User: The target is a homing endonuclease LAGLIDADG domain-containing protein from the Parcubacteria group.

Target sequence: MKHSSIIMNDVTSPLSEDFIAGLVAGEGSFMWIKQNGTEIPVFQLKMHANERPLFEMIKSKIGLKEKIHEYNHQGRNYVLLLVRKRLVIEQIIIPFFDNRLFGLKKEQFVVWKTHFFELKPYFRYKK

Starting nanobody, numbered sequentially along its chain: EVQLQASGGGFVQPGGSLRLSCAASGSTDGVVAIGWFRQAPGKEREFVSAIGVRFSGASYYADSVKGRFTISRDNSKNTVYLQMNSLRAEDTATYYCAPIRIVDGELEYDYWGQGTQVTVSS

Predicted structure:
Amino acid sequence: MKHSSIIMNDVTSPLSEDFIAGLVAGEGSFMWIKQNGTEIPVFQLKMHANERPLFEMIKSKIGLKEKIHEYNHQGRNYVLLLVRKRLVIEQIIIPFFDNRLFGLKKEQFVVWKTHFFELKPYFRYKK
Amino acid sequence: EVQLQASGGGFVQPGGSLRLSCAASGSTDGVVAIGWFRQAPGKEREFVSAIGVRFSGASYYADSVKGRFTISRDNSKNTVYLQMNSLRAEDTATYYCAPIRIVDGELEYDYWGQGTQVTVSS
């Protein structure tokens, strides 16, 4: 019935995709870091460490396998989800957030996505 | 296990058009895209086009087909299409569709069934 019926990885989690998009609009970042002259794209979500169960639900819902990191900073415990693998960004992160963000976060995302594709997409077929 | 069925091949004159279909069924665990590949007699199998199937996924094309071929999906029918316009003799090949996964940071794909023959000849 839905226009998205060719969903090759059907996730039955009760967590909605719109909830994830809203959370990321408030708590997430689409950014670039430089390491040894190389620009690395990063999607980041950071919240209080008590939100680790929520981060596991998000990973399951959108199909991420990145490790959740926990750290302390200035007496506060945080959980951090980082996506830096170009194939995961291209095939999961970008398709998920397309048309789901609004306002300033949409502008941040669009600029980030545009630059990502200017660096020539990694999506190349071998074997 | 995902099952992909390619169809829609045939005989066409140069400059003509064909539409290939790739119908999906079964388990889609881990699949990020569906790709079209082709193999002509005496040549290596080559990538033609792919479309991401997660969320709003993007379309991809080999340089040799850009501007002539269009990939699309119809989510209500679990089917991916390859619209082939301005066909040339060099497009003659058996066309296959395959699921594409990310495994250990790399794209992985298999051919899951019979291809469909496209023959472009005057």
């Amino acid at each position: 019935m839905k226009h998205s019926s060719i969903i090759m990885n059907d996730v039955t989690s009760p967590l909605s995709e719109d909830f994830i998009a809203g959370l990321v609009a408030g708590e997430g970042s689409f950014m670039w870091i430089k390491q040894n002259g190389t620009e690395i794209p990063v999607f980041q979500l950071k919240m209080h460490a008590n939100e680790r169960p929520l981060f596991e639900m998000i990973k399951s819902k959108i199909g991420l396998k990145e490790k959740i990191h926990e750290y302390n900073h200035q007496g506060r415990n945080y959980v951090l989800l980082l996506v830096r693998k170009r194939l995961v960004i291209e095939q999961i992160i970008i398709p998920f957030f397309d048309n789901r963000l609004f306002g300033l976060k949409k502008e941040q995302f669009v600029v980030w996505k545009t630059h990502f594709f200017e660096l020539k997409p990694y999506f190349r077929y071998k074997k | 296990e995902v099952q992909l069925q390619a169809s829609g091949g045939g005989f066409v004159q140069p400059g003509g058009s064909l539409r290939l279909s790739c119908a999906a069924s079964g388990s889609t665990d881990g699949v990020v895209a569906i790709g079209w590949f082709r193999q002509a007699p005496g040549k290596e199998r080559e990538f033609v086009s792919a479309i991401g199937v997660r969320f709003s996924g993007a379309s991809y094309y080999a340089d040799s087909v850009k501007g002539r071929f269009t990939i699309s999906r119809d989510n209500s029918k679990n089917t991916v299409y390859l619209q082939m316009n301005s066909l040339r003799a060099e497009d003659t090949a058996t066309y296959y569709c395959a699921p594409i996964r990310i495994v250990d940071g790399e794209l992985e794909y298999d051919y899951w069934g019979q291809g469909t023959q496209v023959t472009v000849s005057s």

Model: All structures and binding effects here are computed, not measured.

User: Is the nanobody's Val53Pro mutant a tighter or looser binder than the start?

Model: Looser, by prediction. Neither version of this CDR2 position gives a reliable binding pose, so contacts cannot explain the loss. The start remains the working design.

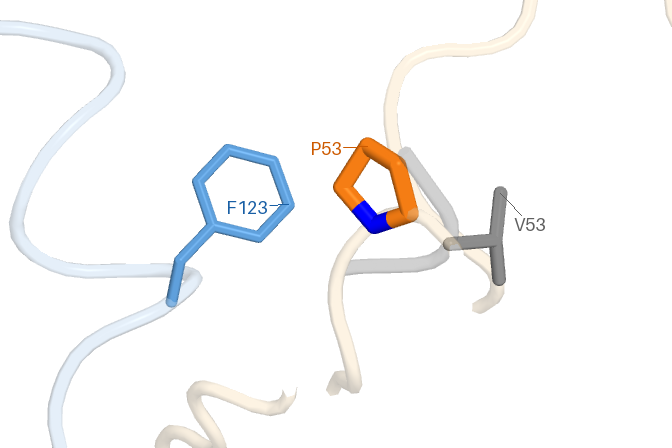
Val53Pro near target Phe123, with the old binder overlaid on the new pose, the old side chain gray, the new orange and target residues blue. The close-ups each come from a single predicted structure, whose polar contacts are dashed; the discussion ignores those that don't recur across predictions.

User: For binding, is Ala58Arg an upgrade or a downgrade?

Model: A predicted upgrade, and it joins the working design. A previously uncertain pose becomes defined, with Arg58 in CDR2 resting against target Phe117. Arginine's long side chain probably reaches an aromatic surface that alanine cannot.

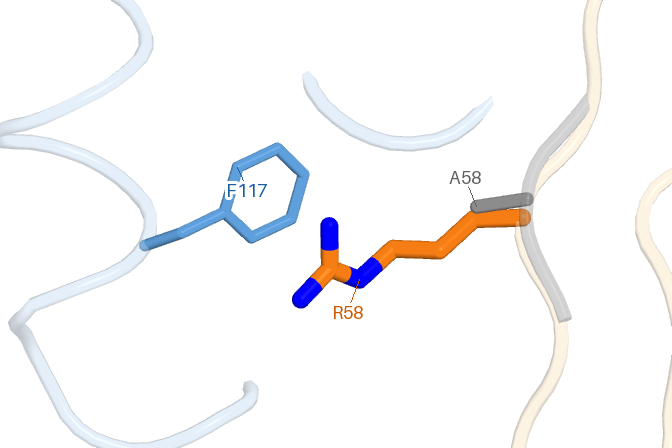
Ala58Arg beside target Phe117.

User: Would you expect Arg54Tyr, Arg58Lys and Leu107Ile to loosen the hold?

Model: Yes, I expect it to loosen greatly. In CDR2, Arg54 hydrogen-bonds to target Ile62's backbone and Arg58 meets target Phe117, while CDR3's Leu107 covers target Leu87 and Phe123. The mutant has no dependable pose, although two mutations are conservative.

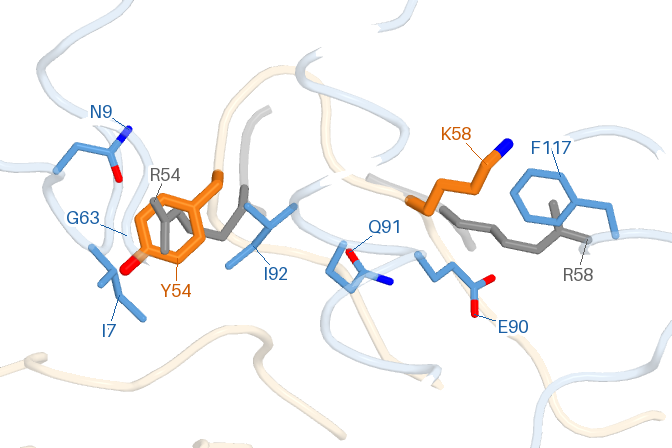
Arg54Tyr and Arg58Lys with target residues including Gln91, Ile92 and Phe117.

User: Relative to the working design, do Val32Glu, Ala50Gly and Gly105Asp make binding tighter or looser?

Model: Looser in the model. Val32 in CDR1 lies against target Gln91, Ala50 in CDR2 against target Phe123, and Gly105 in CDR3 grazes target Leu87. The mutant's placement is uncertain, perhaps because it gives up nonpolar packing.

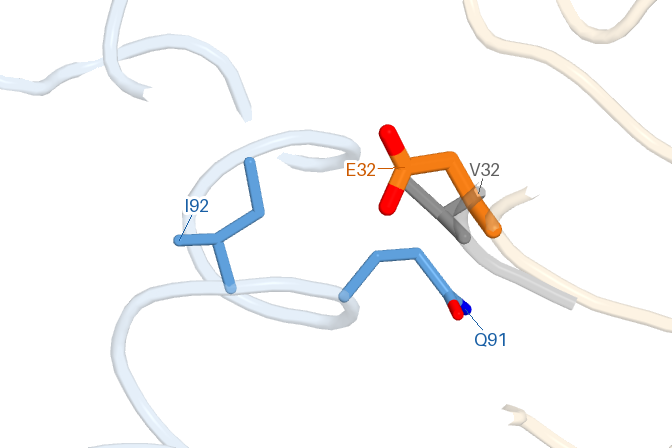
Val32Glu with target Gln91 and Ile92.

User: Are Ala33Ile, Ile102Leu and Tyr109Trp together an upgrade or a downgrade?

Model: A predicted downgrade. CDR1's Ala33 only brushes the target, but in CDR3, Ile102 fits against target Leu87, Val88 and Gln91, and Tyr109 against target Tyr125 and Lys126. The new shapes may fit poorly, though no trustworthy pose shows how.

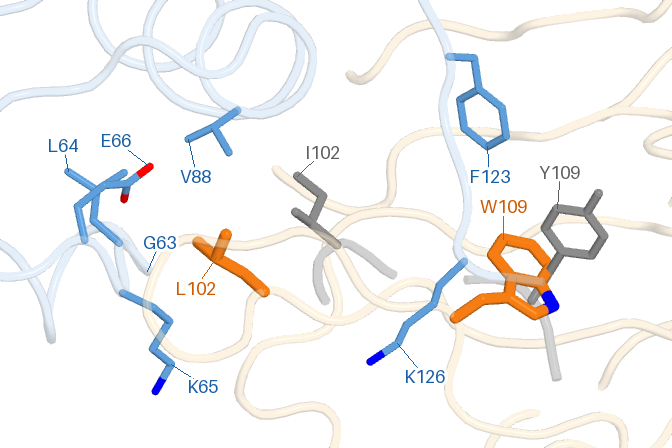
Ile102Leu and Tyr109Trp with target residues including Val88, Phe123 and Lys126.

User: Would you expect Gly30Asp, Ala33Gln and Glu108Arg to loosen the hold?

Model: No, the predicted hold tightens greatly, and all three enter the working design. In CDR1, Asp30 forms a salt bridge with target Lys65, where glycine had no lasting contact. Gln33 replaces alanine's glancing touch with packing and hydrogen bonds to target Gln91 and Tyr125, which suit its longer reach and polar amide. CDR3 position 108 makes no stable contact either way, but nearby Glu106 gains a salt bridge to target Lys126. The mutations' contributions cannot be separated.

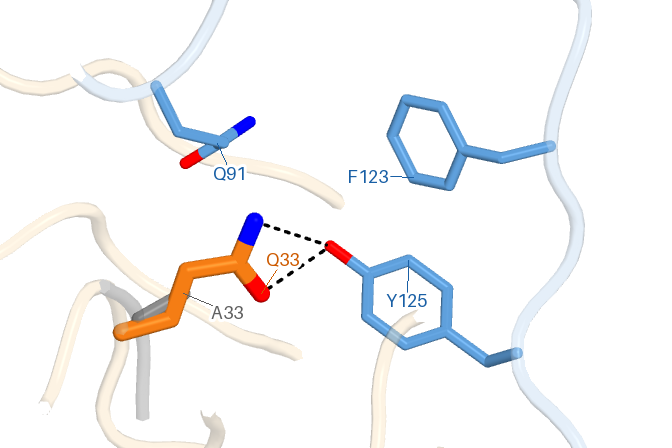
Ala33Gln among target Gln91, Phe123 and Tyr125.

User: Is the mutant with Arg54Glu, Ser56Thr and Gly57Pro tighter or looser than this working design?

Model: Much looser, as modelled. Glu54 lies against target Pro95 instead of bonding to Ile62. Ser56's hydrogen bonds to target Pro95 and Asp98 give way to one from Thr56 to target Asn99, and Pro57 loses glycine's faint contact. The pose moves, and binder Phe55 leaves target Ile62, Pro95 and Phe96, probably a costly loss of hydrophobic packing.

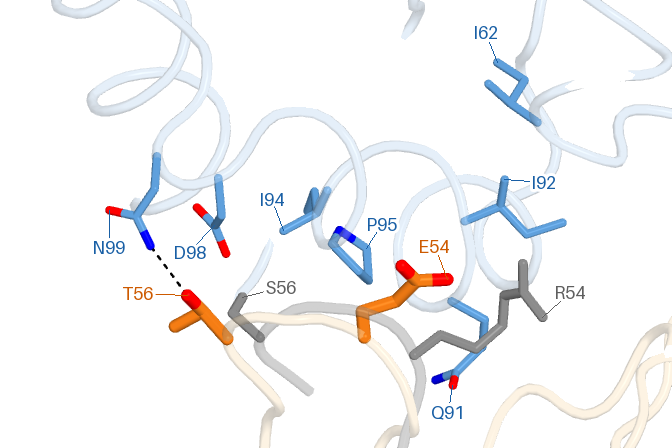
Arg54Glu and Ser56Thr with target residues including Ile62, Pro95, Asp98 and Asn99.

User: Is combining Gln33Phe, Ser56Val and Leu107Val an upgrade or a downgrade?

Model: A large predicted downgrade, with no settled pose. Phenylalanine and valine cannot reproduce the side-chain hydrogen bonds of Gln33 and Ser56. Val107 may also be too short to span target Leu87, Phe123 and Tyr125 as leucine does.

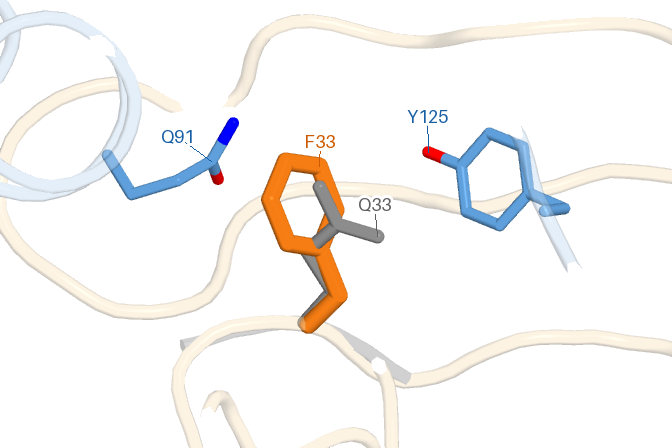
Gln33Phe overlaid on the working design's pose, with target Gln91 and Tyr125.

User: Should Arg54Asp, Phe55Tyr and Ser56Tyr loosen the hold?

Model: Yes, the computed hold loosens sharply. The binder shifts: Asp54 trades the bond to target Ile62 for contact with Pro95, Tyr55 merely skims target Asn99, and Tyr56 sits against target Asp98 and Asn99, hydrogen-bonding to the latter. Binder Gln33 also stops packing against target Gln91. The added bulk may prevent CDR2 from seating.

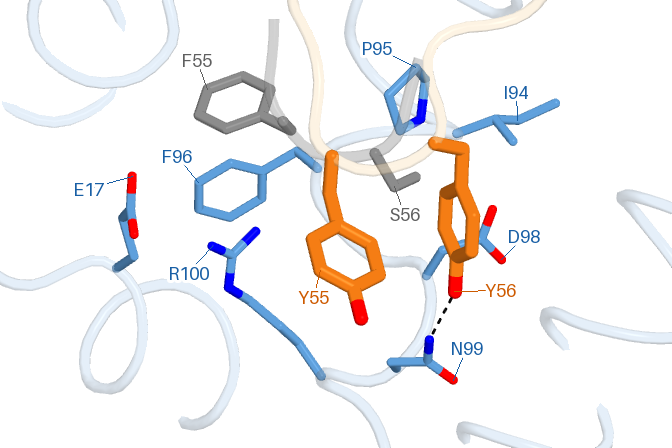
Ser56Tyr and Phe55Tyr with target residues including Pro95, Phe96, Asp98 and Asn99.

User: Do Arg54Val, Glu106Tyr and Tyr109Phe give a tighter or looser binder?

Model: Far looser, by prediction, and its placement is unresolved. The mutations remove the groups behind Arg54's hydrogen bond to target Ile62, Glu106's salt bridge to target Lys126, and Tyr109's bond to that lysine's backbone. Those combined losses plausibly explain it.

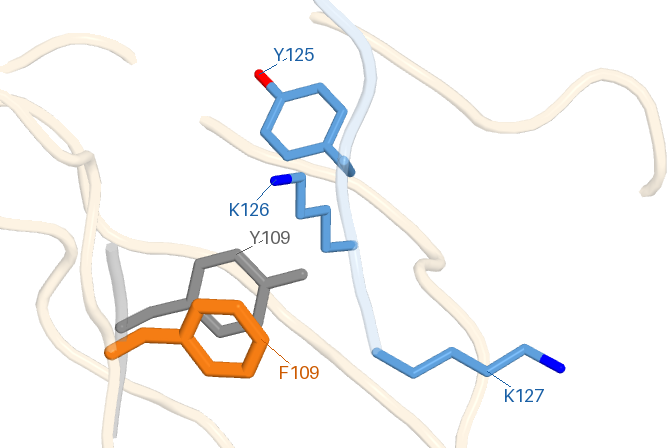
Tyr109Phe overlaid on the working design's pose, with target Tyr125, Lys126 and Lys127.

User: What about Ser56Gly, Leu107Gly and Tyr109Phe: upgrade or downgrade?

Model: A steep downgrade in the model, without a reliable pose. Ser56 and Tyr109 lose their hydrogen-bonding hydroxyls, and Gly107 has no side chain to cover target Leu87, Phe123 and Tyr125. The glycines may also make both loops floppier.

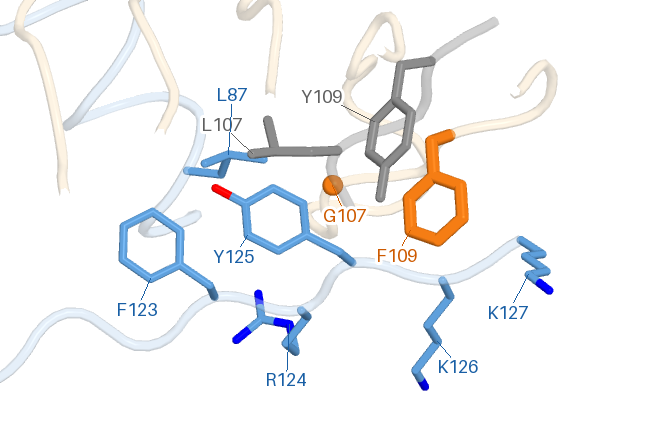
Tyr109Phe and Leu107Gly with target Leu87 and Phe123 through Lys127.

User: Would you expect Tyr109Arg alone to loosen the hold?

Model: Yes, it is predicted to loosen greatly. Tyrosine hydrogen-bonds to target Lys126's backbone and lies along Lys126 and Lys127, whereas arginine only grazes them and target Tyr125. Losing the ring and its hydroxyl likely matters, and the lysines may repel the added positive charge.

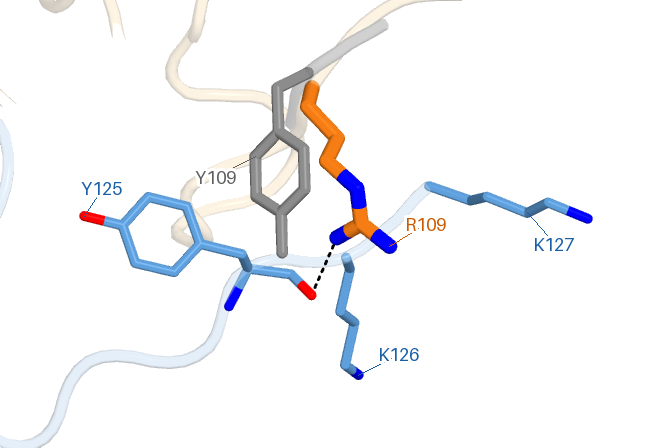
Tyr109Arg beside target Tyr125, Lys126 and Lys127.

User: With Gly105Leu, Leu107Arg and Tyr111Ser, is binding tighter or looser?

Model: Looser, as computed. In CDR3, Leu105 brushes target Lys85 instead of Leu87, and position 111 still has no lasting contact. Arg107 keeps target Phe123 and gains a salt bridge to Glu90, but loses Leu87 and Tyr125. As the pose shifts, binder Ile100 meets target Leu87, while binder Gln33 loses its hydrogen bonds. The gains apparently fail to cover the losses.

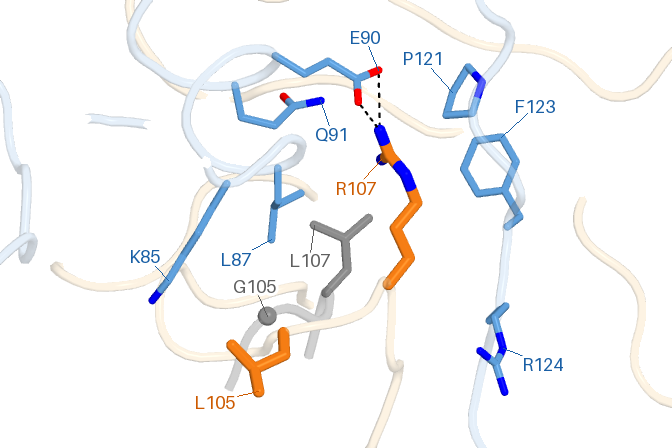
Leu107Arg and Gly105Leu with target residues including Lys85, Leu87, Glu90 and Phe123.

User: Do Arg54Ser, Arg58Trp and Tyr109Trp amount to an upgrade or a downgrade?

Model: A major predicted downgrade. The original residues engage target Ile62, Phe117 and Lys126 respectively, and the mutant cannot be placed reliably. Serine may be too short and the tryptophans too bulky, but no single cause is isolated.

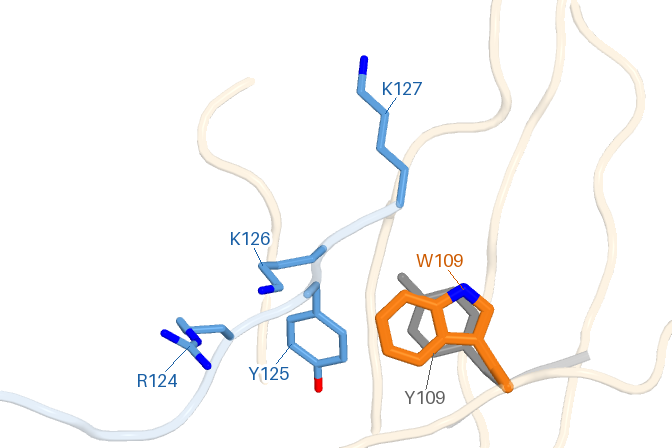
Tyr109Trp with target Arg124 through Lys127.

User: Would Arg101Lys loosen the hold?

Model: No, the predicted hold is about the same. Neither residue at this CDR3 position contacts the target consistently, and both are positive, which may explain the tolerance. The working design keeps Arg101.

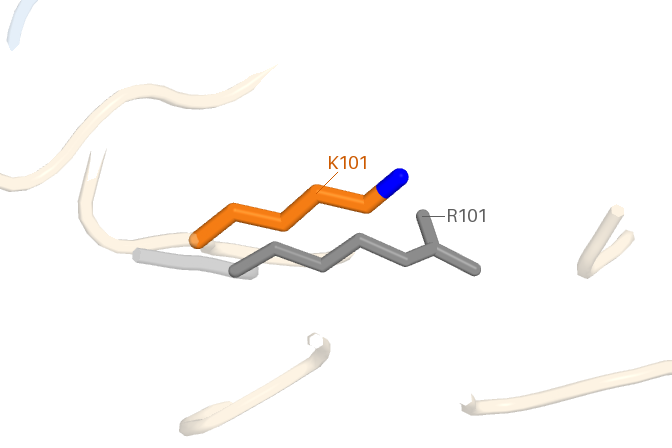
Arg101Lys, with no target residue close enough to draw.

User: Is the mutant with Asp30Asn, Arg54Gly and Phe55Leu tighter or looser?

Model: Much looser, by prediction. Neutral Asn30 reduces the salt bridge with target Lys65 to a hydrogen bond. Gly54 loses the bond to target Ile62 and just skims Pro95, while Leu55 leaves the hydrophobic patch for target Arg100. Binder Val32 gains contact with target Ile92, but binder Ser56 loses its backbone-to-backbone bond with target Pro95. Both CDR1 and CDR2 seem less well anchored.

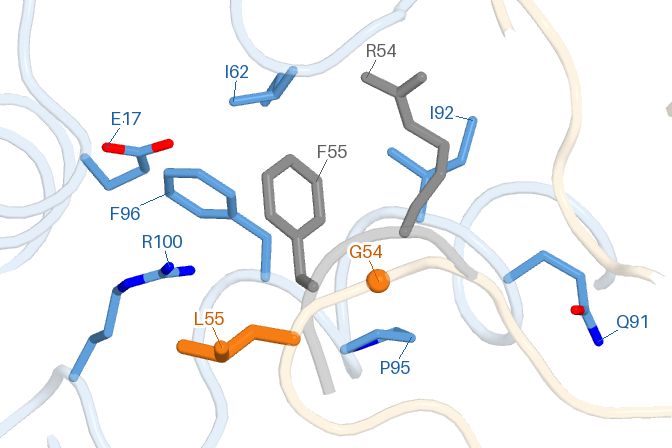
Phe55Leu and Arg54Gly with target residues including Ile62, Pro95, Phe96 and Arg100.

User: Which design is best overall, and what does this target want?

Model: The best carries Gly30Asp, Ala33Gln, Ala58Arg and Glu108Arg. It has a confidently modelled interface and is predicted to bind far better than the start.

Final sequence: EVQLQASGGGFVQPGGSLRLSCAASGSTDDVVQIGWFRQAPGKEREFVSAIGVRFSGRSYYADSVKGRFTISRDNSKNTVYLQMNSLRAEDTATYYCAPIRIVDGELRYDYWGQGTQVTVSS

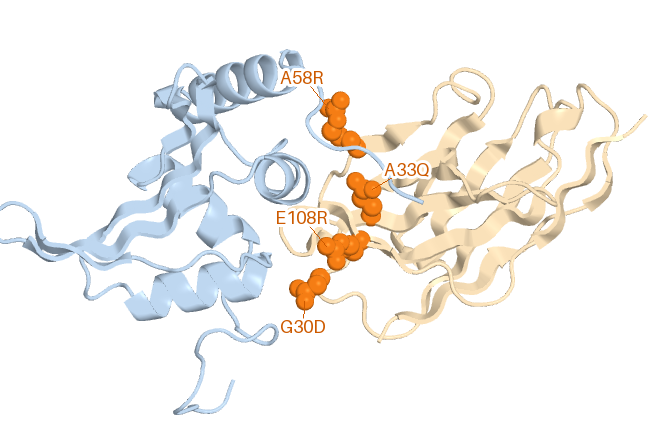
The final complex, with the target pale blue, the binder pale orange and side chains that differ from the start as orange spheres.

The predictions favor a CDR1 with acidic Asp30 facing target Lys65 and the Gln33 amide bonding to target Gln91 and Tyr125. In CDR2, they favor Arg54 reaching target Ile62's backbone, aromatic Phe55 on target Ile62, Pro95 and Phe96, small, polar Ser56 beside target Pro95 and Asp98, and long Arg58 against target Phe117.

In CDR3, they favor nonpolar Ile102 and Leu107 around target Leu87, with acidic Glu106 and aromatic, hydrogen-bonding Tyr109 holding target Lys126. Binder Phe47, Ala50, Tyr60 and Ile100 surround target Tyr125, and binder Tyr60 also bonds to target Glu90 and Gln91.

Among these positions, only 58 and 109 are tested singly, so the other preferences are inferred from contacts and combined mutations. The predictions argue against proline at 53, arginine at 109, and combinations that reshape binder residues 54 to 56 or strip Leu107's packing, even when new contacts appear elsewhere.